An exposed leucine, set in a loop among aspartates, is the landmark of this site on the host attachment protein from Ciceribacter. A strand and the start of a helix lie nearby.

Target sequence: MSRIVIGRKAWVVVCDGGKALFLRNDGDADLVNLTVADHMGQHVEATRDLGVDQPGRAFSSAGTHRSAMGETDWHDQAETDFLKEIAEKVSELVEAHEIKALILVAPPRALGILRDALDGLPEGVIRAEVAKDMVKETVPEIEKHLASLE

The starting binder has 66 residues, forming two helices joined by a loop: DEEEEREDRREIRELKERIREEAPFGARYLGAKDQPKETREYIRYLMARLRELFRRRRERREARRQ

Every structure here is a model, and each effect on binding comes from computation rather than experiment. At the outset, the binder's R9, F54 and R57 lie against that leucine, target L31, while its R57 and R61 pair with target D28 and D30. Mutations are always in the binder, and each candidate is compared with the parent sequence, the best design so far.

Problem: Is Q35F/F54Y predicted to be beneficial, detrimental or neutral?

Solution: Beneficial. In the binder's second helix, F54 rested on target G27, L31 and N33. Tyrosine keeps that packing, adds target D28, and hydrogen-bonds to the backbone of L31. Binder R9 and R20 also gain salt bridges to target D30 and E143, respectively. Loop position 35 has no steady contact either way, so tyrosine is the likelier contributor, though it is not tested alone. Both mutations enter the parent sequence.

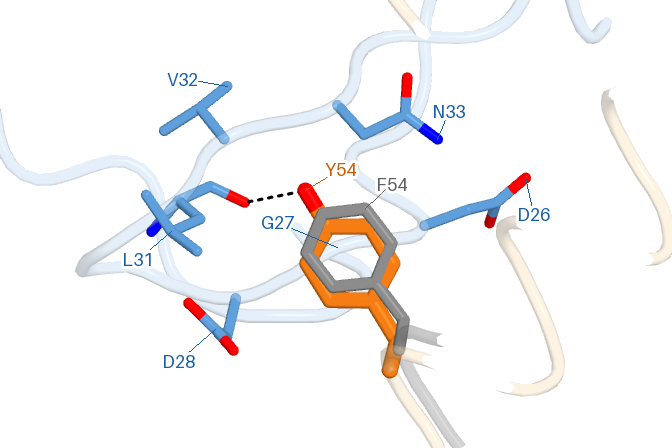
F54Y near target G27, D28, L31 and N33, with the old side chain gray, the new one orange and target residues blue. These views use one predicted model apiece and draw its polar contacts as dashes; the description keeps to bonds found in a majority of the models.

Problem: Is K16E/R20Y/Y29F tolerated without loss of predicted affinity?

Solution: No, the predicted loss is large, and the model cannot place the binder reliably. In the first helix, K16 and R20 both paired with target E143, and K16 also hydrogen-bonded to the backbone of target V32. Removing both positive charges and putting an acid near E143 plausibly turns attraction into repulsion. Binder Y29 had no steady contact in this parent.

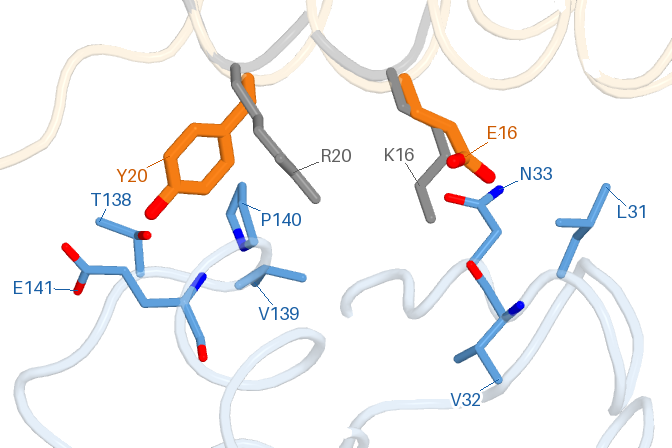
R20Y and K16E overlaid on the parent's pose, near target V32, N33 and P140.

Problem: What is your verdict on R20H/E21K/R51K: a help, a hindrance or neither?

Solution: A great help to predicted binding. Histidine keeps the packing on target P140, giving up arginine's salt bridge with target E143 but also its closeness to the like-charged target K144. Positions 21 and 51 make no steady contact. In the binder's loop, F25 now meets target E137, and R28 packs and hydrogen-bonds at target A37. A better-seated loop may explain the gain, though no single mutation can claim it. All three carry forward.

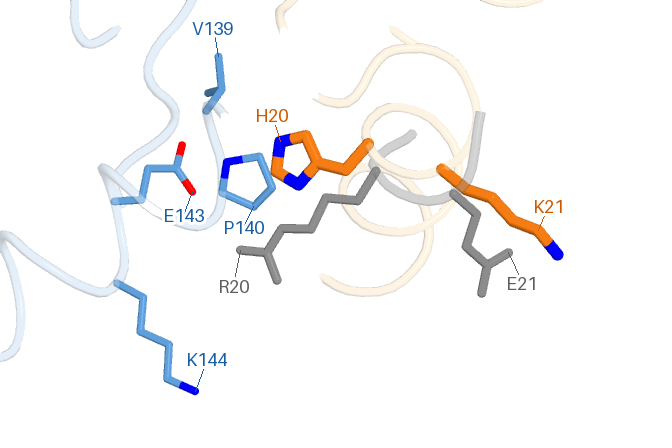
R20H and E21K, with target P140, E143 and K144.

Problem: Good or bad for binding: G26Y/Y29H/R58K?

Solution: Very bad, the model predicts. Binder Y29 lay against target L21, V36 and H39, whereas the smaller histidine only grazes the last two. Y26 finds no steady partner, and K58 loses arginine's packing on target R8 while keeping the charge conflict. The binder shifts, and its P24 lets go of target T138 and V139. Glycine, which allows unusual backbone angles, may help shape this loop.

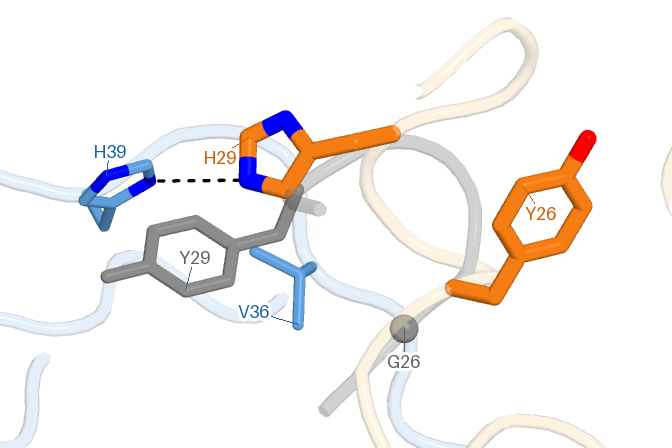
Y29H and G26Y near target V36 and H39, with the old binder overlaid on the new pose.

Problem: Would you label R9E/H20Y beneficial, detrimental or neutral?

Solution: Strongly detrimental in the prediction, which finds no dependable binding pose. Binder R9 lay on target L31, between the acidic D28 and V32 in the target's loop and next to D30, so glutamate may be repelled there. Tyrosine also brings more bulk to target P140, and the two effects cannot be separated.

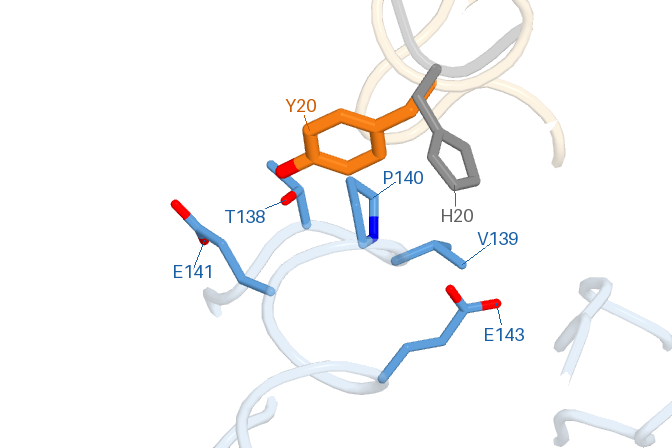
H20Y overlaid on the parent's pose, near target V139, P140 and E143.

Problem: Does predicted affinity survive L50F/Y54I?

Solution: No, it falls steeply, and the binder's placement becomes uncertain. Branched isoleucine offers neither the flat ring that covered the target's L31 loop nor the hydroxyl that bonded to its backbone. L50 only brushed target N33, and a larger phenylalanine might crowd that spot.

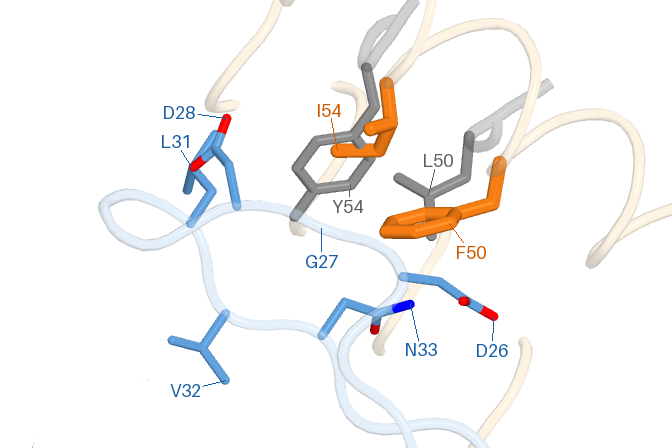
Y54I and L50F, with target G27, L31 and N33.

Problem: Is R9F/Y29R/Y54L a help, a hindrance or neither?

Solution: A severe hindrance by prediction, with no trustworthy pose. Binder R9 and Y54 both touched target L31, while Y29 covered target L21, V36 and H39. Phenylalanine and leucine might seem natural partners for a leucine, but this one has polar surroundings, and hydrophobicity alone may not suffice. Arginine at 29 removes another packing ring.

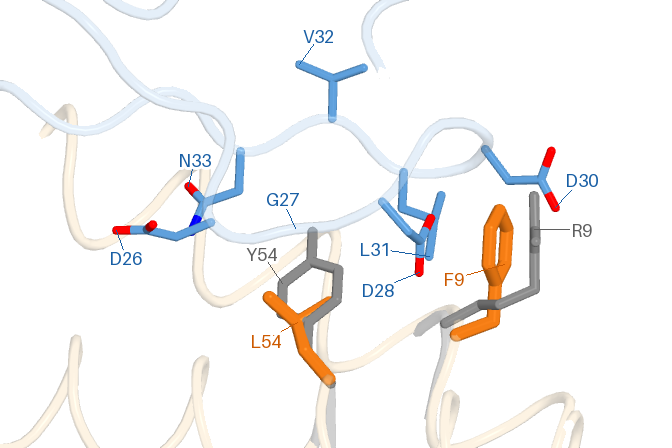
Y54L and R9F overlaid on the parent's pose, around target D30, L31 and N33.

Problem: Is H20Y/P24F/Y54Q good or bad for binding?

Solution: Bad. Predicted binding is far weaker, and no pose is convincing. Binder P24 packed on target T138 and made a backbone-to-backbone hydrogen bond with target V139. Proline's rigidity may hold that geometry in a way phenylalanine cannot. Glutamine can hydrogen-bond but lacks Y54's ring, and the contact with target P140 is altered too.

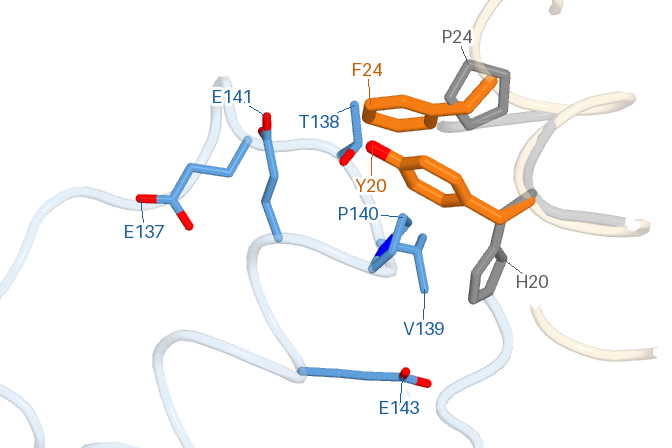
H20Y and P24F overlaid on the parent's pose, near target T138, V139 and P140.

Problem: Choose a label for F25L/R28L/Y54L: beneficial, detrimental or neutral.

Solution: Highly detrimental to computed binding, leaving the binder without a settled position. The leucines replace F25's ring against target E137 and T138, R28's contact with the backbone of target A37, and Y54's ring over target L31. Any of these losses could matter, since leucine has neither an aromatic face nor a hydrogen-bonding side chain.

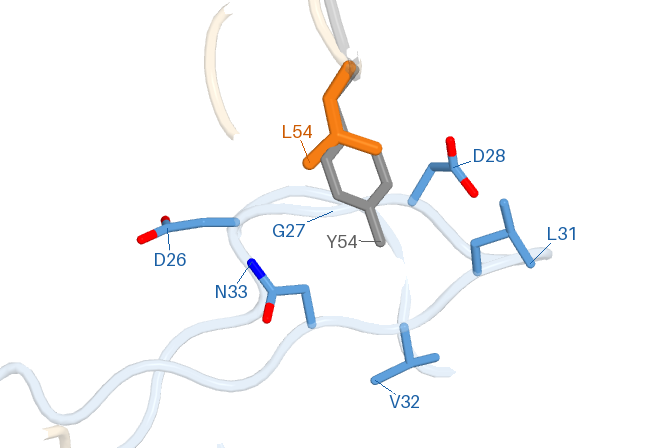
Y54L overlaid on the parent's pose, beside target G27, D28 and L31.

Problem: Is F25Y/G26I/Y54N tolerated without loss of affinity?

Solution: No, much of the predicted affinity goes, along with any clear pose. Asparagine is probably too short to span target G27, D28, L31 and N33 as Y54 did. Isoleucine restricts the loop where G26 skimmed target V36 and V139. F25Y keeps its ring, and its own effect is hidden in this company.

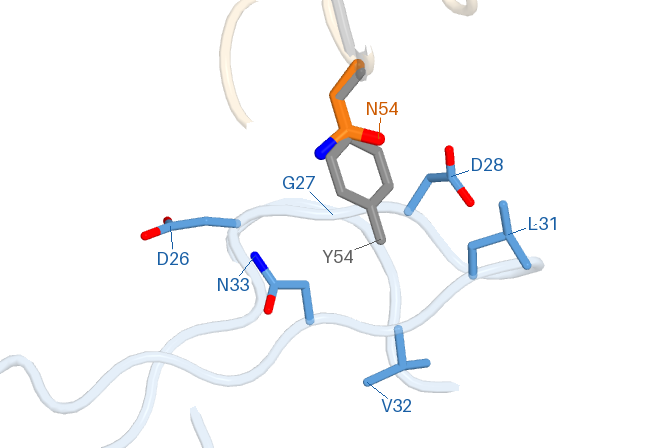
Y54N overlaid on the parent's pose, beside target G27, L31 and N33.

Problem: How would you judge E17A/H20R/Y45R: help, hindrance or neither?

Solution: A hindrance to predicted binding. Yet R20 keeps the packing on target P140, restores the salt bridge with target E143, and hydrogen-bonds to the backbone of target L34. Positions 17 and 45 have no steady contact before or after. The contacts do not explain the decline, a reminder that extra polar bonds guarantee nothing.

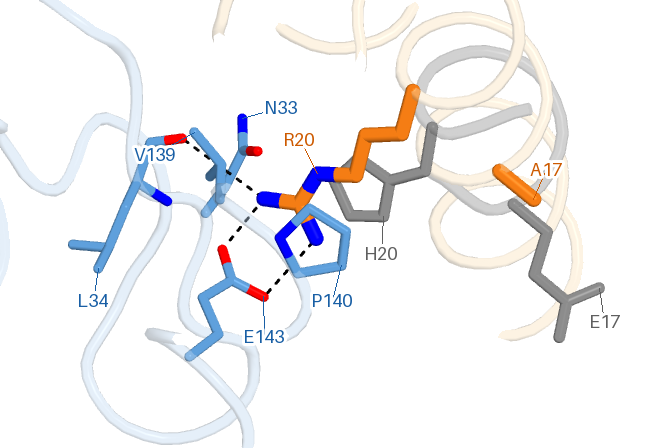
H20R and E17A, with target L34, P140 and E143.

Problem: Good or bad for the interface: K16E/H20F/L50P?

Solution: Very bad in the model, which yields no reliable complex. K16E again puts an acid where lysine reached target V32, N33 and E143. Proline at 50 probably disturbs the helix carrying Y54, and phenylalanine removes histidine's polarity beside target P140.

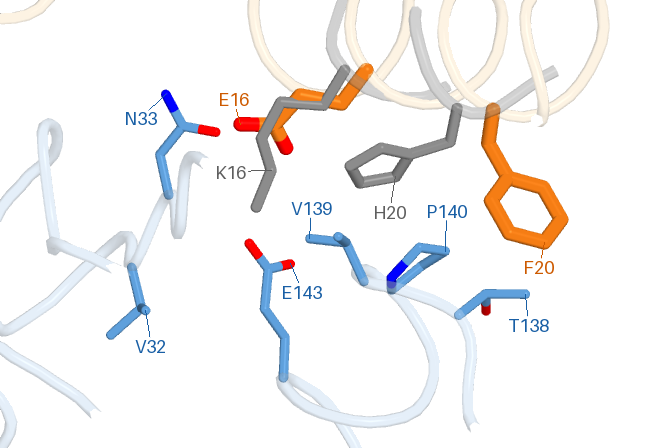
K16E and H20F overlaid on the parent's pose, near target N33, P140 and E143.

Problem: Which label fits K16N/P24M/Y29E: beneficial, detrimental or neutral?

Solution: Detrimental, by a wide predicted margin, and the pose is left in doubt. Short, neutral asparagine cannot form a salt bridge with target E143. Methionine loosens the loop at target T138, and glutamate puts a charge where a ring met target L21 and V36. Each is a plausible cause.

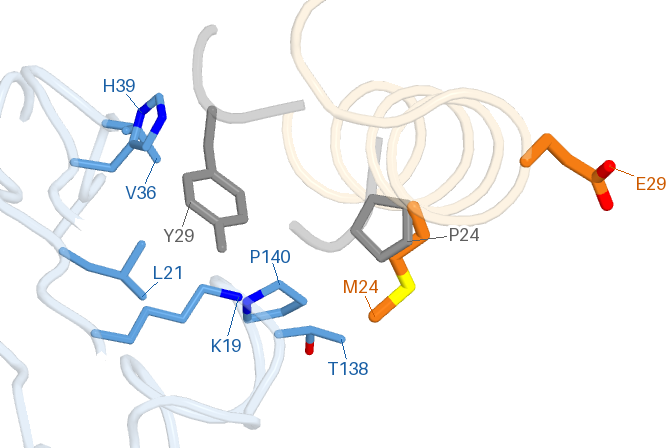
Y29E and P24M overlaid on the parent's pose, near target L21, V36, H39 and T138.

Problem: Can the binder take H20Y/G26L/Y54F without losing affinity?

Solution: No, predicted affinity drops. A shifted pose does form, with Y20 against target V139 and P140, so tyrosine at 20 need not prevent docking. F54 loses target D28 and the hydrogen bond to target L31, and L26 finds no steady partner. Binder I12, K16 and P24 also lose packing, perhaps because replacing the glycine reshapes the loop.

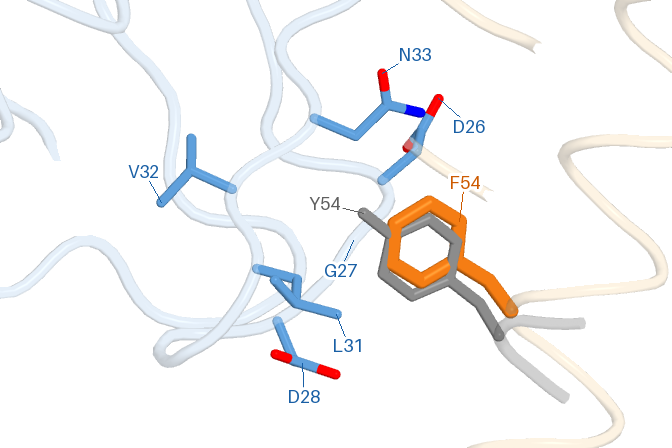
Y54F, with target G27, D28, L31 and N33.

Problem: Your verdict on K21E/L46K/Y54F: a help, a hindrance or neither?

Solution: Neither, really, as predicted binding is about the same. F54 keeps all of tyrosine's packing partners without the hydrogen bond. Positions 21 and 46 form no steady contacts, and binder R28 releases target A37. This suggests that the ring at 54 matters more than its hydroxyl. The parent sequence stays.

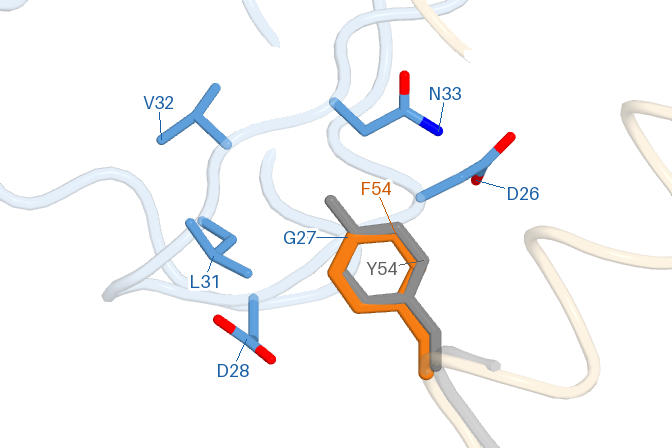
Y54F beside the target loop containing G27, D28 and L31.

Problem: Would K16R/G26H/Y29F be good or bad for binding?

Solution: Bad, according to the prediction. R16 keeps the salt bridge with target E143 and moves its hydrogen bond from target V32 to N33. But the binder shifts: F29 leaves target V36 and picks up target K19 and A20, H26 makes only glancing contact, and P24 loses its hold on target T138 and V139. As in the other modelled poses without G26, the loop slips, which points to the glycine without isolating it.

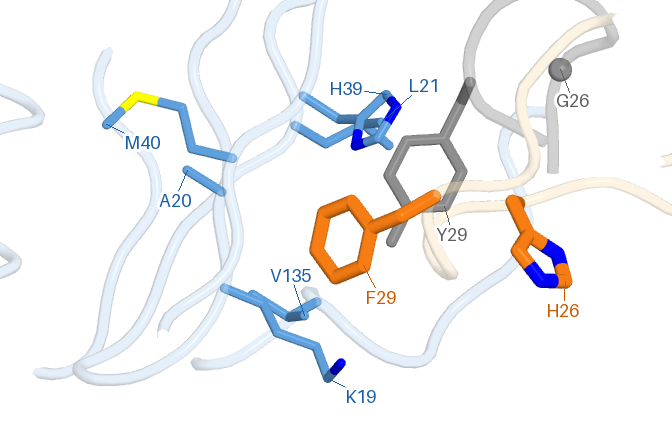
Y29F and G26H near target K19, A20, L21 and H39, with the old binder overlaid on the new pose.

Problem: Is K16R/F25Y/Y45R beneficial, detrimental or neutral?

Solution: Beneficial for predicted binding. R16 again hydrogen-bonds to target N33 and pairs with target E143, a double role suited to arginine's broad charged tip. Y25 keeps the packing on target E137 and T138, R45 has no steady contact, and binder R28 stops packing on target A37. Each mutation appeared earlier in a weaker candidate, so context matters and the credit cannot be divided. All three join the parent sequence.

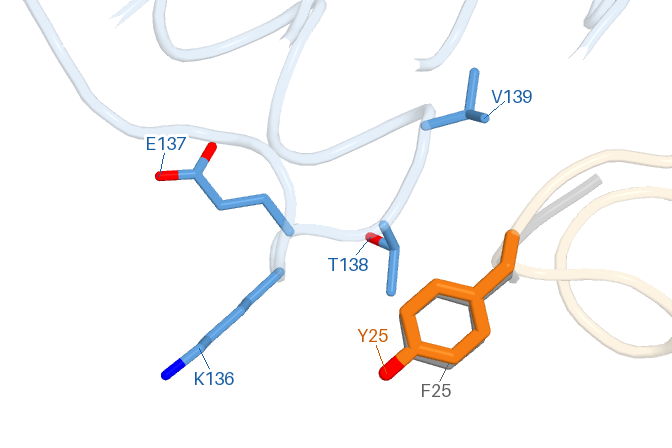
F25Y, with target E137 and T138.

Problem: Is H20D/L50I tolerated without loss of affinity?

Solution: No, the predicted loss is heavy. D20 still touches target P140, and I50 grazes target N33 as leucine did. However, the binder moves, its P24 losing target T138 and V139, and its Y25 losing target E137. Repulsion between the new aspartate and target E143 is a reasonable guess.

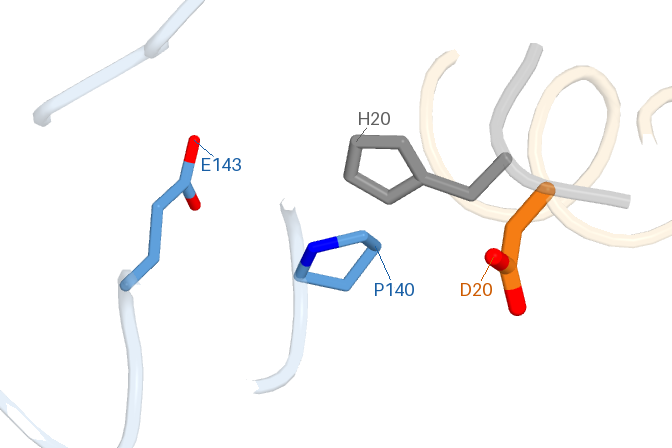
H20D, with target P140 and E143.

The best design overall comes from the K16R/F25Y/Y45R candidate and also carries Q35F/F54Y and R20H/E21K/R51K. Its interface is modelled with confidence, and it is predicted to bind far better than the start.

Final sequence: DEEEEREDRREIRELRERIHKEAPYGARYLGAKDFPKETREYIRRLMARLKELYRRRRERREARRQ

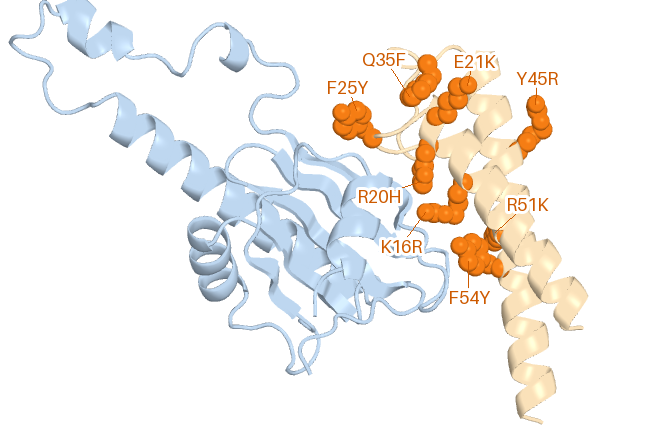
The final complex, with the target pale blue, the binder pale orange and side chains that differ from the start as orange spheres.

At the target's L31 loop, the predictions favor an aromatic ring at binder position 54, tyrosine or possibly phenylalanine, with arginines at 9, 57 and 61 facing target D28 and D30. Near target E143 and P140, they favor a long positive side chain at 16 and histidine at 20. In the binder's loop, they favor proline at 24 and a ring at 25 against target E137 to V139, glycine at 26, and tyrosine at 29 on target V36 to H39.

They disfavor acids at binder positions 9, 16 and 20, non-aromatic residues at 54, and replacements for P24 or G26. Because the mutations always came in groups, each preference remains an inference from computed structures.